A helical serine sits in the midst of the binding site on UPF0235 protein A4E68_00858, from Thermodesulfobacteriota, offering hydrogen bonds right beside a hydrophobic patch. The binder is an antibody Fv, numbered sequentially along each chain. All structures and binding effects here come from computation, not from laboratory measurement.

Target sequence: MPTLTVRETDRGVAFQIRVLPRSSRCELAGLHGDALKIRITAPPVEGRANEECIRFLSSLLNVKKSDVAIAAGQKSKNKRVTVAGLTPGDILRAIPENFHDGE

Starting design: VH: EVQLVQSGAEVKKPGESLNISCKASGYSNNYYPIAWVRQLPGKGLEWMGIIFFDEGDSRYSPSFQGQVTISADKSISTAYLQWRSLKASDSAVYYCARGFVIVIPFFLWGRGTLVTVSS VL: QSVLTQPPSVSGAPGQRVTISCAGSSSDIIGDRHVYWYQQLPGTAPKLLIYGDEFRPSGVPDRFSGSKSGTSASLAITGLQAEDEADYYCQSGPSRSSNSAVFGTGTKVTVL

In silico complex, binder last:
């Protein structure tokens, strides 16, 4: 069963997301492989999707927007996200319990 | 269905101890923190503190530090709010709420426990 | 001690727009932190209405919207309906360095 892989970094954590653009609203949408699926409203053009991902994730995780960065995949549905000041446990707590359930 | 089920209303006298509970129903609460929020009669919401089930760590608002104890029993997905010695000023409705990563947002709330402390 | 100040009450006729302000006593409360909004219908538990300044949970009508600028946040209700008569609370969350999640002073919305 797929589970989210959260790596510890020098400043916080990193994990993969998969972005589903042009949705009616922003929300978590489960797992896709080892990535967290995220619905967003923006089209996947010119950094708008990335800005919305940052706003959504920072809001959901209750961290500053500046603590969230798209570290890789700026032009891809598959992105690597970093979040400063959190632990892997913090990210796993943010995910609905059924998303963890690979067991 | 997923919900937080709080223990029933309490009528107590000053100086008595009290333990009220908040049980997660419809899921096993392994990860989500549970917060406690007080609402004095006719007043607003006051955040009291929170317990992180995965760590067993409690954190308190400065106004409530040392006034109550927040604890949990992970095996039955239940959080507790405890007083060693109640005061009349503790008369209020006490809500539990399921928190998130740090503390908020509170996506899921219990229905509240009315505590009446009268002399 | 941090305080989030809201007007004690606002009112509007059915169909009108009302707004509720939420102002922090310092930038640490609202500035770089997100603001959350809760609705409390009479005699009931609060319900999350807006999270992370602007996002609506599933089931919240789009006539509710939130915004934030500087040390101030705002909840707007358009198309005001009788069922919107309730108390509304903003909340600014703790960071990793803070142990306090501050609720606003509360606003009663009255539908005329």
């Amino acid at each position: 069963m797929p589970t989210l892989t959260v790596r510890e970094t020098d400043r916080g954590v990193a994990f993969q997301i998969r972005v589903l653009p042009r949705s009616s609203r922003c929300e978590l949408a489960g797992l896709h492989g080892d990535a967290l699926k995220i619905r967003i409203t923006a089209p996947p053009v010119e950094g708008r999707a990335n800005e919305e991902c940052i706003r959504f994730l920072s809001s959901l995780l209750n961290v500053k927007k500046s603590d969230v960065a798209i570290a890789a995949g700026q032009k891809s549905k598959n992105k690597r996200v970093t979040v400063a000041g959190l632990t892997p446990g913090d990210i796993l707590r943010a995910i609905p319990e059924n998303f963890h359930d690979g067991e | 269905e997923v919900q937080l089920v709080q223990s029933g209303a309490e009528v107590k006298k000053p100086g008595e101890s009290l333990n009220i509970s908040c049980k997660a129903s419809g899921y096993s609460n392994n990860y989500y923190p549970i917060a406690w929020v007080r609402q004095l009669p006719g007043k607003g919401l006051e955040w009291m503190g929170i317990i992180f089930f995965d760590e067993g760590d409690s954190r308190y608002s400065p106004s409530f530090q040392g006034q109550v104890t927040i604890s949990a029993d992970k095996s039955i997905s239940t959080a507790y709010l405890q007083w060693r010695s109640l005061k009349a000023s503790d008369s209020a409705v006490y809500y539990c709420a399921r928190g998130f990563v740090i503390v908020i947002p509170f996506f899921l709330w219990g229905r509240g426990t009315l505590v009446t402390v009268s002399s | 001690q941090s305080v989030l100040t809201q007007p004690p009450s606002v009112s509007g006729a059915p169909g009108q727009r009302v707004t509720i302000s939420c102002a922090g006593s310092s930038s640490d409360i609202i500035g770089d932190r997100h603001v959350y909004w809760y609705q409390q219908l009479p005699g009931t538990a609060p319900k999350l209405l807006i999270y992370g300044d602007e996002f609506r949970p599933s089931g919240v009508p789009d006539r509710f919207s939130g915004s934030k600028s500087g040390t101030s946040a705002s909840l707007a209700i358009t198309g005001l309906q009788a069922e919107d008569e309730a108390d509304y609370y903003c909340q600014s969350g703790p960071s990793r360095s803070s142990n306090s999640a501050v609720f606003g002073t509360g606003t009663k919305v009255t539908v005329l």

That serine, target S59, hydrogen-bonds with light-chain Y36 and the backbone of light-chain G52. Next to it, light-chain Y51 and F55 cover target F56, while heavy-chain F100 and F107 meet target L60. Salt bridges form with target R55, K64, D90 and R93. Each mutant is built on the current lead, initially the starting design, and compared with it.

## Mutant 1: light-chain 32 and 55

If D to W at position 32 and F to M at position 55 of the light chain are tested together, they should come out far behind the current lead. Tryptophan cannot keep the aspartate's salt bridge to target K64, and methionine replaces a ring resting on target C26, R55, F56 and S59. The mutant cannot be placed reliably on the target, and either loss could be responsible.

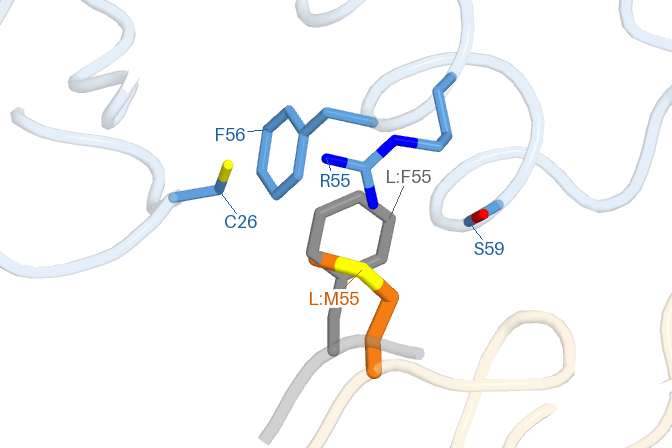
F to M at light-chain position 55, with the old side chain gray, the new one orange, and target C26, R55, F56 and S59 blue. Only one of the repeated predictions is pictured each time, with dashes for its possible hydrogen bonds; some don't hold up in repeat predictions, and the text doesn't count them.

## Mutant 2: heavy-chain 28

With S to N at heavy-chain position 28, predicted binding holds steady. Both small polar side chains only graze target E97 from CDR-H1, which suggests that this position contributes little. The substitution is not kept.

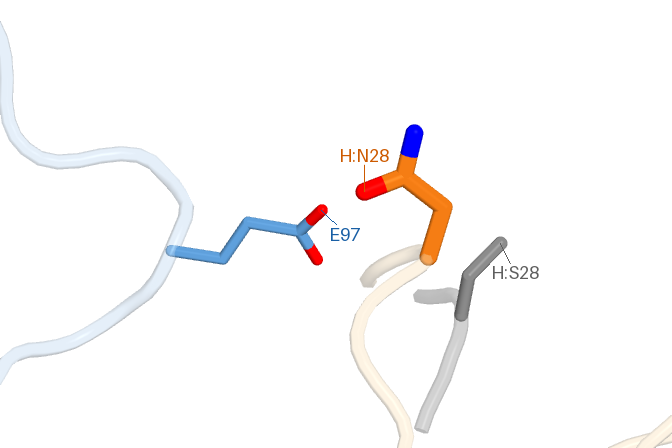
S to N at heavy-chain position 28, beside target E97.

## Mutant 3: heavy-chain 107 and light-chain 52

For F to L at heavy-chain position 107 with G to V at light-chain position 52, the prediction is much weaker binding. In the current lead, the phenylalanine lies against target L60 and the glycine backbone bonds to target S59. Leucine offers less surface and valine may crowd the helix, but there is no dependable model of this complex to check either idea.

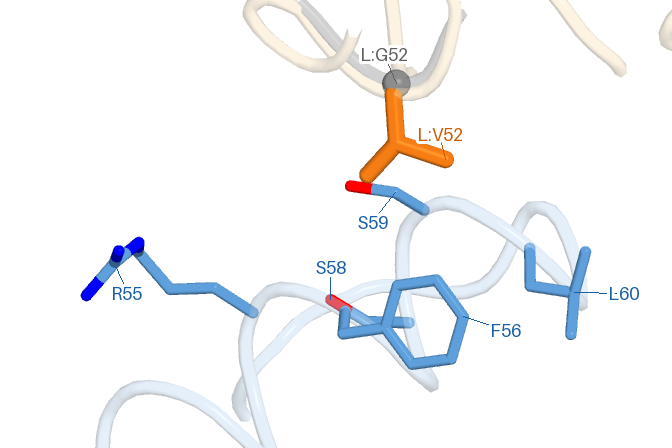
G to V at light-chain position 52, overlaid on the earlier design's pose, with target R55, F56, S58, S59 and L60.

## Mutant 4: heavy-chain 54 and light-chain 32

If D to N at heavy-chain position 54 is tested with D to E at light-chain position 32, the pair should come out level with the current lead. Glutamate preserves the salt bridge to target K64. The neutral asparagine gives up packing and a salt bridge with target R93, perhaps offset by new hydrogen bonds from heavy-chain S28 and Y32. Neither substitution is retained.

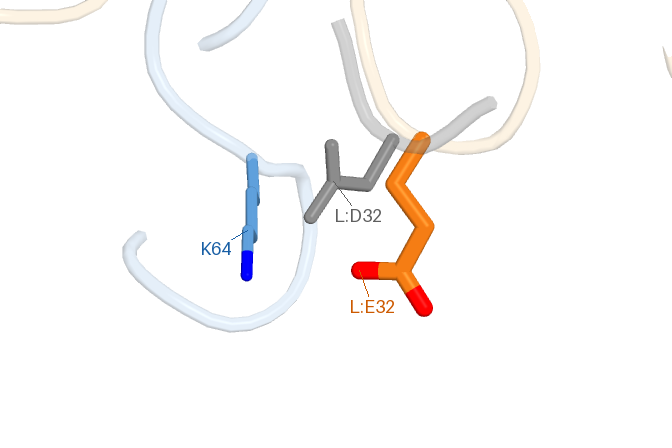
D to E at light-chain position 32, beside target K64.

## Mutant 5: light-chain 58 and 94

With S to T at position 58 and P to Y at position 94 of the light chain, modelled binding stays about the same. Position 58 trades a faint contact with target R25 for one with target E27. The tyrosine's backbone bonds to target N62, while light-chain D32 loses its salt bridge to target K64. Gain and loss may cancel, and the current lead stands.

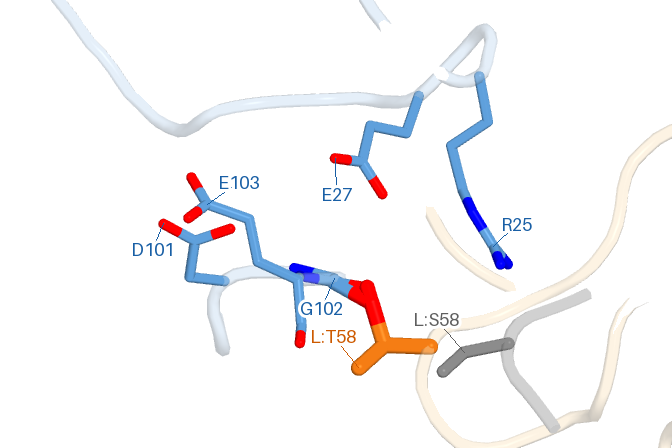
S to T at light-chain position 58, with target residues including R25 and E27.

## Mutant 6: light-chain 94

For P to S at light-chain position 94, the computed call is improved binding. Both residues merely brush target N62, so the contacts do not explain the gain. Removing proline's backbone constraint may let CDR-L3 settle more comfortably. This mutant becomes the current lead.

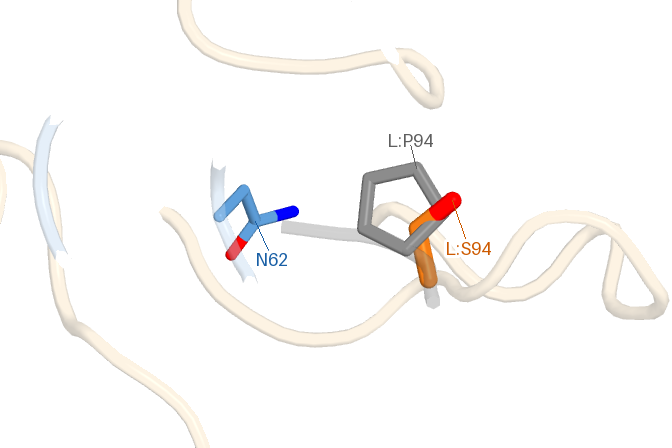
P to S at light-chain position 94, beside target N62.

## Mutant 7: heavy-chain 31 and light-chain 55

A mutant with Y to L at heavy-chain position 31 and F to E at light-chain position 55 should, if tested, fall behind the current lead. Leucine scarcely reaches target R93, where the tyrosine rests. Glutamate gains a salt bridge to target R55, but gives up the ring's packing and sits near the like charge of target E52. That looks a poor exchange on a partly hydrophobic surface, though either substitution may contribute.

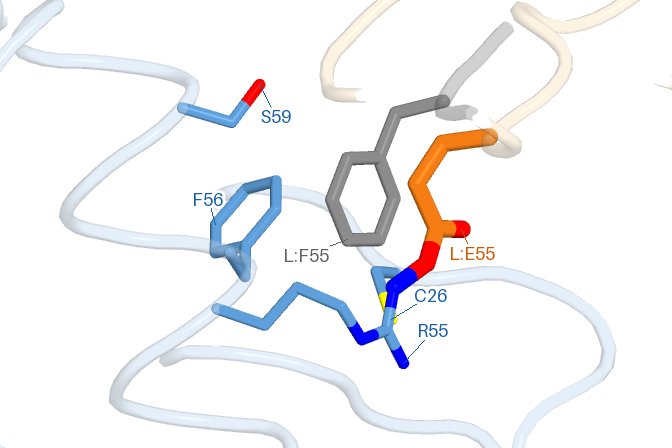
F to E at light-chain position 55, with target C26, R55, F56 and S59.

## Mutant 8: light-chain 51 and 93

With Y to N at position 51 and G to E at position 93 of the light chain, predicted binding weakens sharply. The framework tyrosine covers target F56, S59 and L60, a surface for which asparagine is probably too short and polar. Glutamate adds bulk and charge where glycine skims target N62. The mutant's placement is too uncertain to show new contacts.

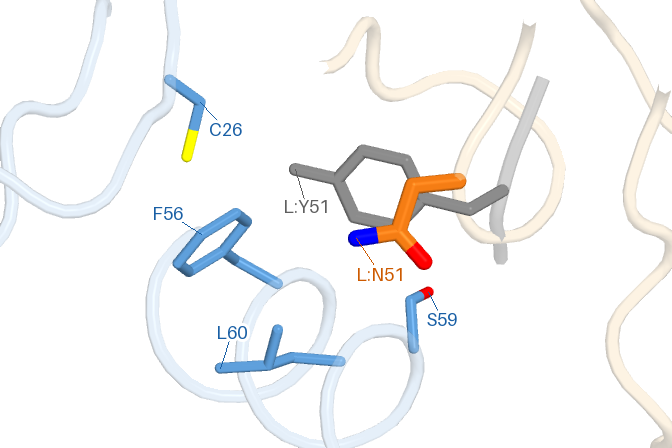
Y to N at light-chain position 51, with target C26, F56, S59 and L60.

## Mutant 9: light-chain 34 and 55

For H to L at position 34 and F to Y at position 55 of the light chain, the prediction is greatly weakened binding. The histidine hydrogen-bonds to target S58 and the backbone of target V63, which a leucine side chain cannot do. Tyrosine adds a hydroxyl to the ring lying on target C26 and F56. No trustworthy bound arrangement emerges, and the effects cannot be separated here.

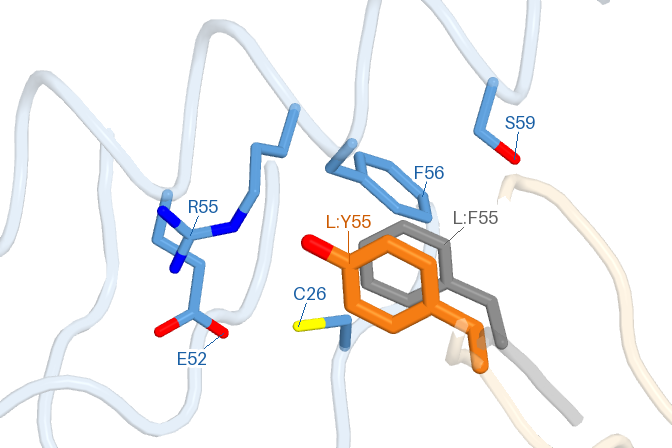
F to Y at light-chain position 55, with target C26, E52, R55, F56 and S59.

## Mutant 10: heavy-chain 104 and light-chain 55

If I to F at heavy-chain position 104 is tested with F to Y at light-chain position 55, the mutant should trail the current lead. The new phenylalanine turns a glancing contact with target N62 into real packing. The tyrosine stays on target C26, F56 and S59 but leaves target R55. Light-chain Y51 and G52 also lose their hold on target S59, and these losses may outweigh the gains.

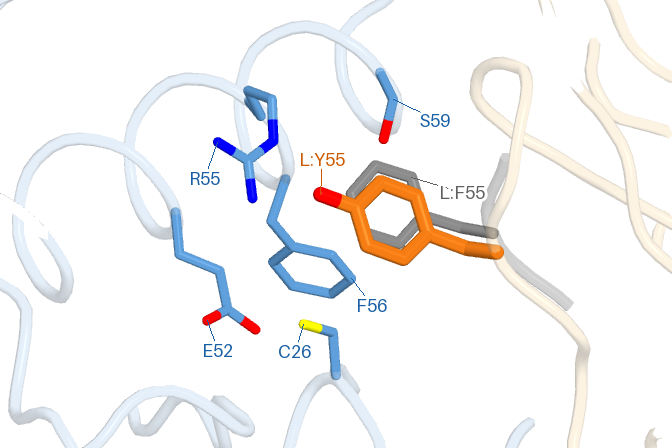
F to Y at light-chain position 55, among target C26, E52, R55, F56 and S59.

## Mutant 11: light-chain 52

With G to Y at light-chain position 52, computed binding falls steeply. Glycine brings its backbone close enough to bond with target S59, whereas the tyrosine mutant finds no convincing fit. As with valine earlier, the likely cause is lack of room for a bulky side chain, and this time the substitution acts alone.

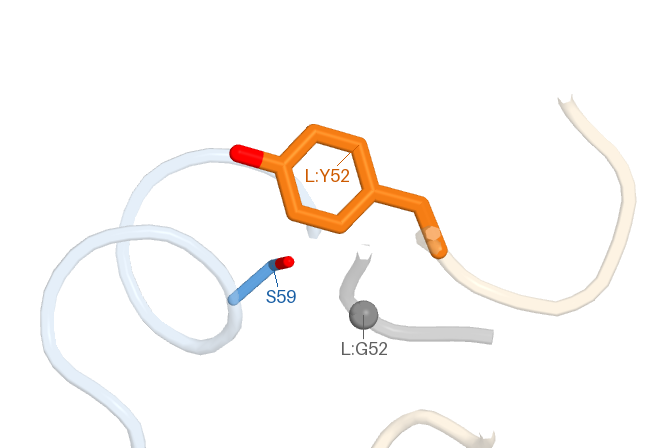
G to Y at light-chain position 52, beside target S59.

## Mutant 12: heavy-chain 31 and 102

For Y to H at position 31 and I to T at position 102 of the heavy chain, the prediction is stronger binding. Histidine keeps little of the tyrosine's contact with target R93. Threonine exchanges isoleucine's packing on target L86 for hydrogen bonds to the backbone of target L61 and N62 and to the N62 side chain. Nearby, heavy-chain F100 reaches target L61, and the backbone of heavy-chain I104 bonds to target N62.

A small hydroxyl-bearing residue plausibly suits the backbone groups available where the target helix ends, although neither substitution is tested alone. Both pass into the current lead.

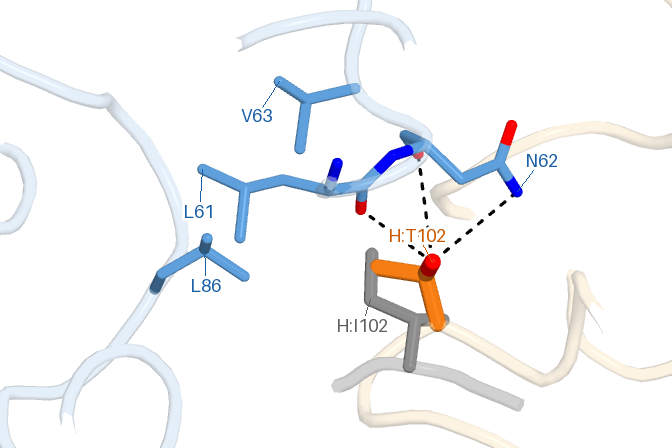
I to T at heavy-chain position 102, with target L61, N62, V63 and L86.

## Mutant 13: light-chain 55

If F to Y at light-chain position 55 is tested alone, it should come out behind the current lead. The ring still meets target C26, F56 and S59 but no longer R55, and the newly gained contacts of heavy-chain F100 and I104 disappear. The hydroxyl is the only chemical difference, so its bulk or polarity appears unwelcome here.

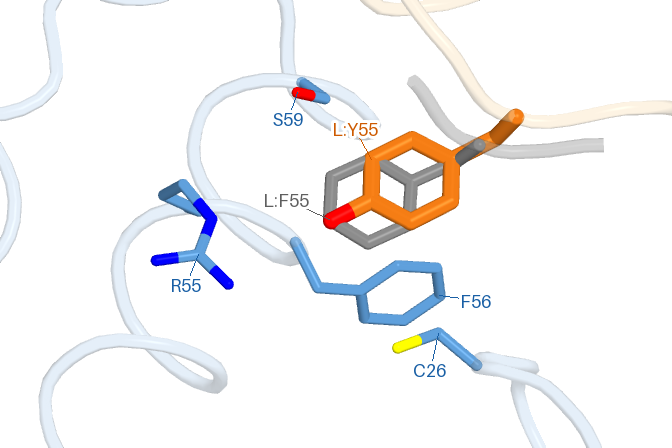
F to Y at light-chain position 55, with target C26, R55, F56 and S59.

## Mutant 14: light-chain 52 and 95

With G to P at position 52 and S to G at position 95 of the light chain, binding is expected to weaken. Proline, which has no backbone NH, loses the hydrogen bond to target S59. Position 95, previously without a stable contact, gains a backbone bond to target N62, while heavy-chain F100 and T102 lose contacts with target L61. The result fits a preference for glycine at 52, though the pairing leaves the cause open.

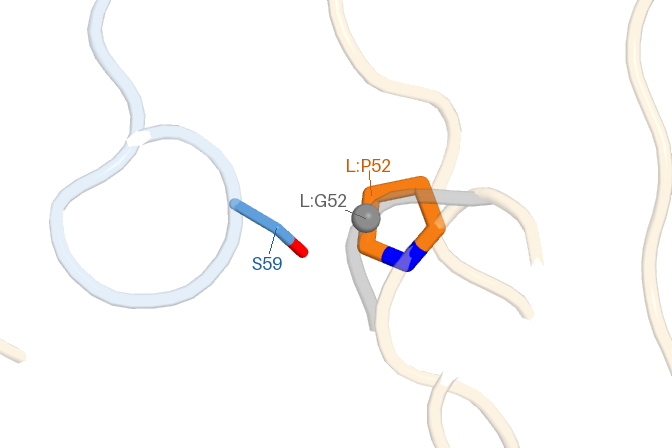
G to P at light-chain position 52, beside target S59.

## Mutant 15: light-chain 51 and 96

For Y to W at position 51 and R to P at position 96 of the light chain, the computed call is weakened binding. Tryptophan covers target F56, S59 and L60 just as tyrosine does. Proline grazes target N62, replacing an arginine with no lasting contact in the current lead. Heavy-chain F100, T102 and I104 lose contacts around target L61 and N62, so the larger ring or the stiffer loop may be displacing CDR-H3.

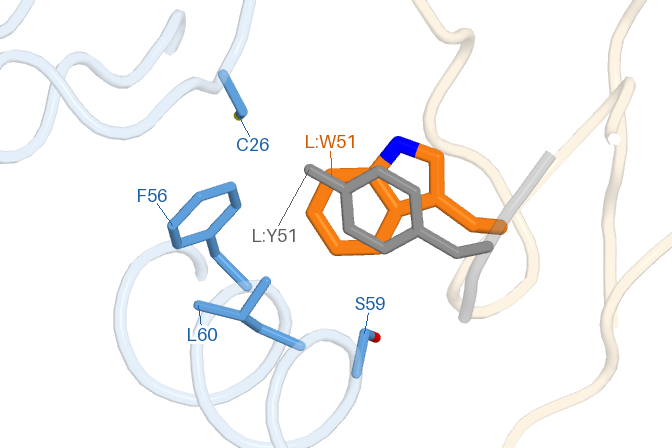
Y to W at light-chain position 51, with target C26, F56, S59 and L60.

## Mutant 16: light-chain 51 and 95

If Y to M at position 51 and S to H at position 95 of the light chain are tested, they should come out far ahead of the current lead. Methionine keeps the tyrosine's packing on target F56 and L60 while releasing S59. Histidine lightly touches target N62, G85 and L86, where serine has no regular partner. Heavy-chain F107 now lies against target L60 and light-chain E54 against target R55, although heavy-chain T102 loses a hydrogen bond to target N62.

A flexible hydrophobic side chain may let its neighbours seat more closely, but the credit belongs to the pair. Both substitutions join the current lead.

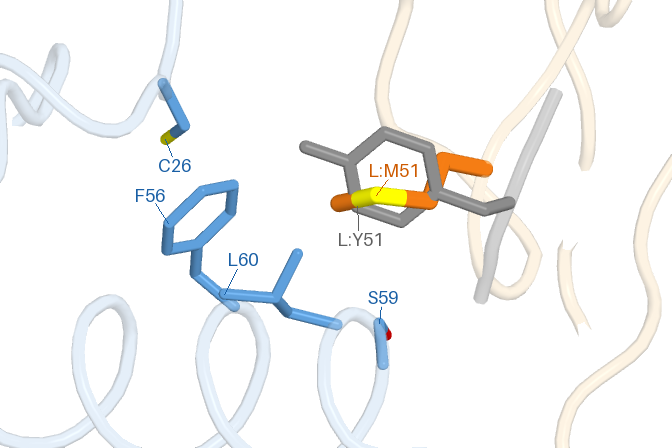
Y to M at light-chain position 51, with target C26, F56, S59 and L60.

## Mutant 17: heavy-chain 101 and light-chain 55

With V to S at heavy-chain position 101 and F to Y at light-chain position 55, predicted binding drops a long way. Serine bonds to the backbone of target D90 but abandons valine's hydrophobic contacts with target L61 and L86. Tyrosine keeps the phenylalanine's partners this time, yet heavy-chain F107 and light-chain E54 lose their packing. Uncovering the leucines probably adds to the cost that tyrosine shows alone.

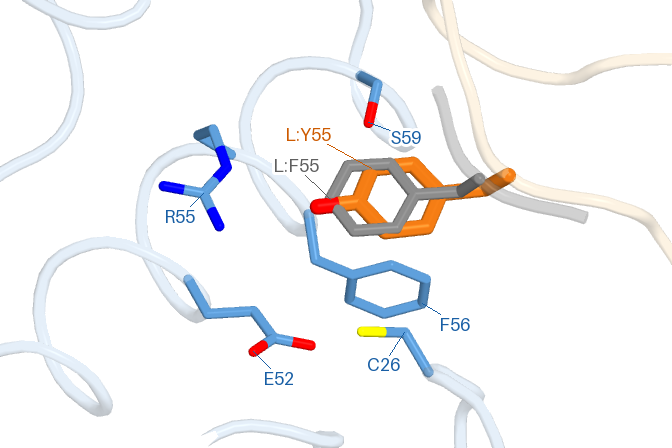
F to Y at light-chain position 55, alongside target C26, E52, R55, F56 and S59.

## Mutant 18: heavy-chain 105

For P to T at heavy-chain position 105, the prediction is far weaker binding. Proline only just reaches target L60, and threonine makes no consistent contact, so the direct change is small. However, heavy-chain F107 also comes off target L60, suggesting that proline holds CDR-H3 in a shape that presents this ring. The substitution is dropped.

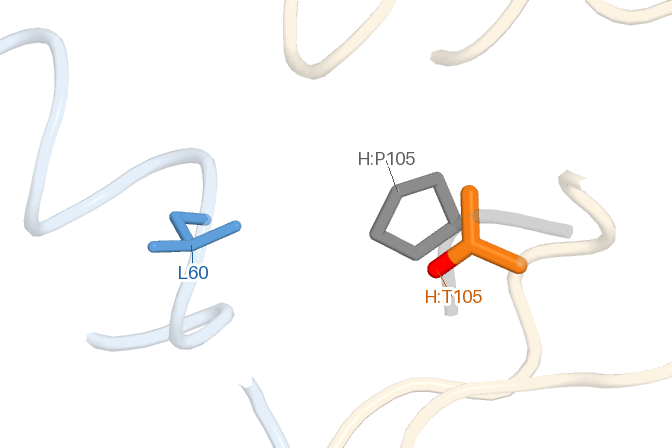
P to T at heavy-chain position 105, beside target L60.

## The resulting design

Mutant 16 is the best design overall and is predicted to bind far better than the start. Its heavy chain carries Y to H at position 31 and I to T at position 102. Its light chain carries Y to M at position 51, P to S at position 94 and S to H at position 95.

Final sequence: VH: EVQLVQSGAEVKKPGESLNISCKASGYSNNHYPIAWVRQLPGKGLEWMGIIFFDEGDSRYSPSFQGQVTISADKSISTAYLQWRSLKASDSAVYYCARGFVTVIPFFLWGRGTLVTVSS VL: QSVLTQPPSVSGAPGQRVTISCAGSSSDIIGDRHVYWYQQLPGTAPKLLIMGDEFRPSGVPDRFSGSKSGTSASLAITGLQAEDEADYYCQSGSHRSSNSAVFGTGTKVTVL

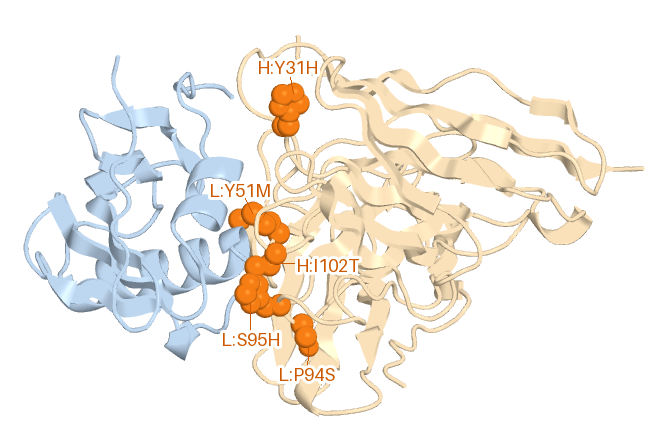
The whole final complex, with the target pale blue, the binder pale orange and side chains that differ from the start as orange spheres.

## What this target wants

The final interface is modelled with confidence, and the predictions favor a close fit along the target helix from R55 to L61. On the light chain, that means phenylalanine at 55 over target C26 and F56, glycine at 52 against target S59, and a hydrophobic side chain at 51, where methionine paired with histidine at 95 does best. Light-chain H34 and Y36 supply hydrogen bonds, acidic residues at light-chain 32 and 54 meet target K64 and R55, and serine is preferred to proline at light-chain 94.

On the heavy chain, the predictions favor hydrophobic F100, V101 and F107 over target L60, L61 and L86, with proline at 105 probably supporting the loop. Threonine at heavy-chain 102, introduced together with histidine at 31, provides a polar partner for the target's backbone.

The clearest things to avoid are bulk at light-chain 52, replacing the phenylalanine at light-chain 55, even with tyrosine, and losing heavy-chain P105. Small polar residues at light-chain 51 or heavy-chain 101, tryptophan at light-chain 51 and leucine at light-chain 34 also look unfavorable, though only from paired substitutions. Several mutants gain a hydrogen bond or salt bridge while losing hydrophobic packing and are still predicted to bind less well, so each new contact needs weighing against what it displaces.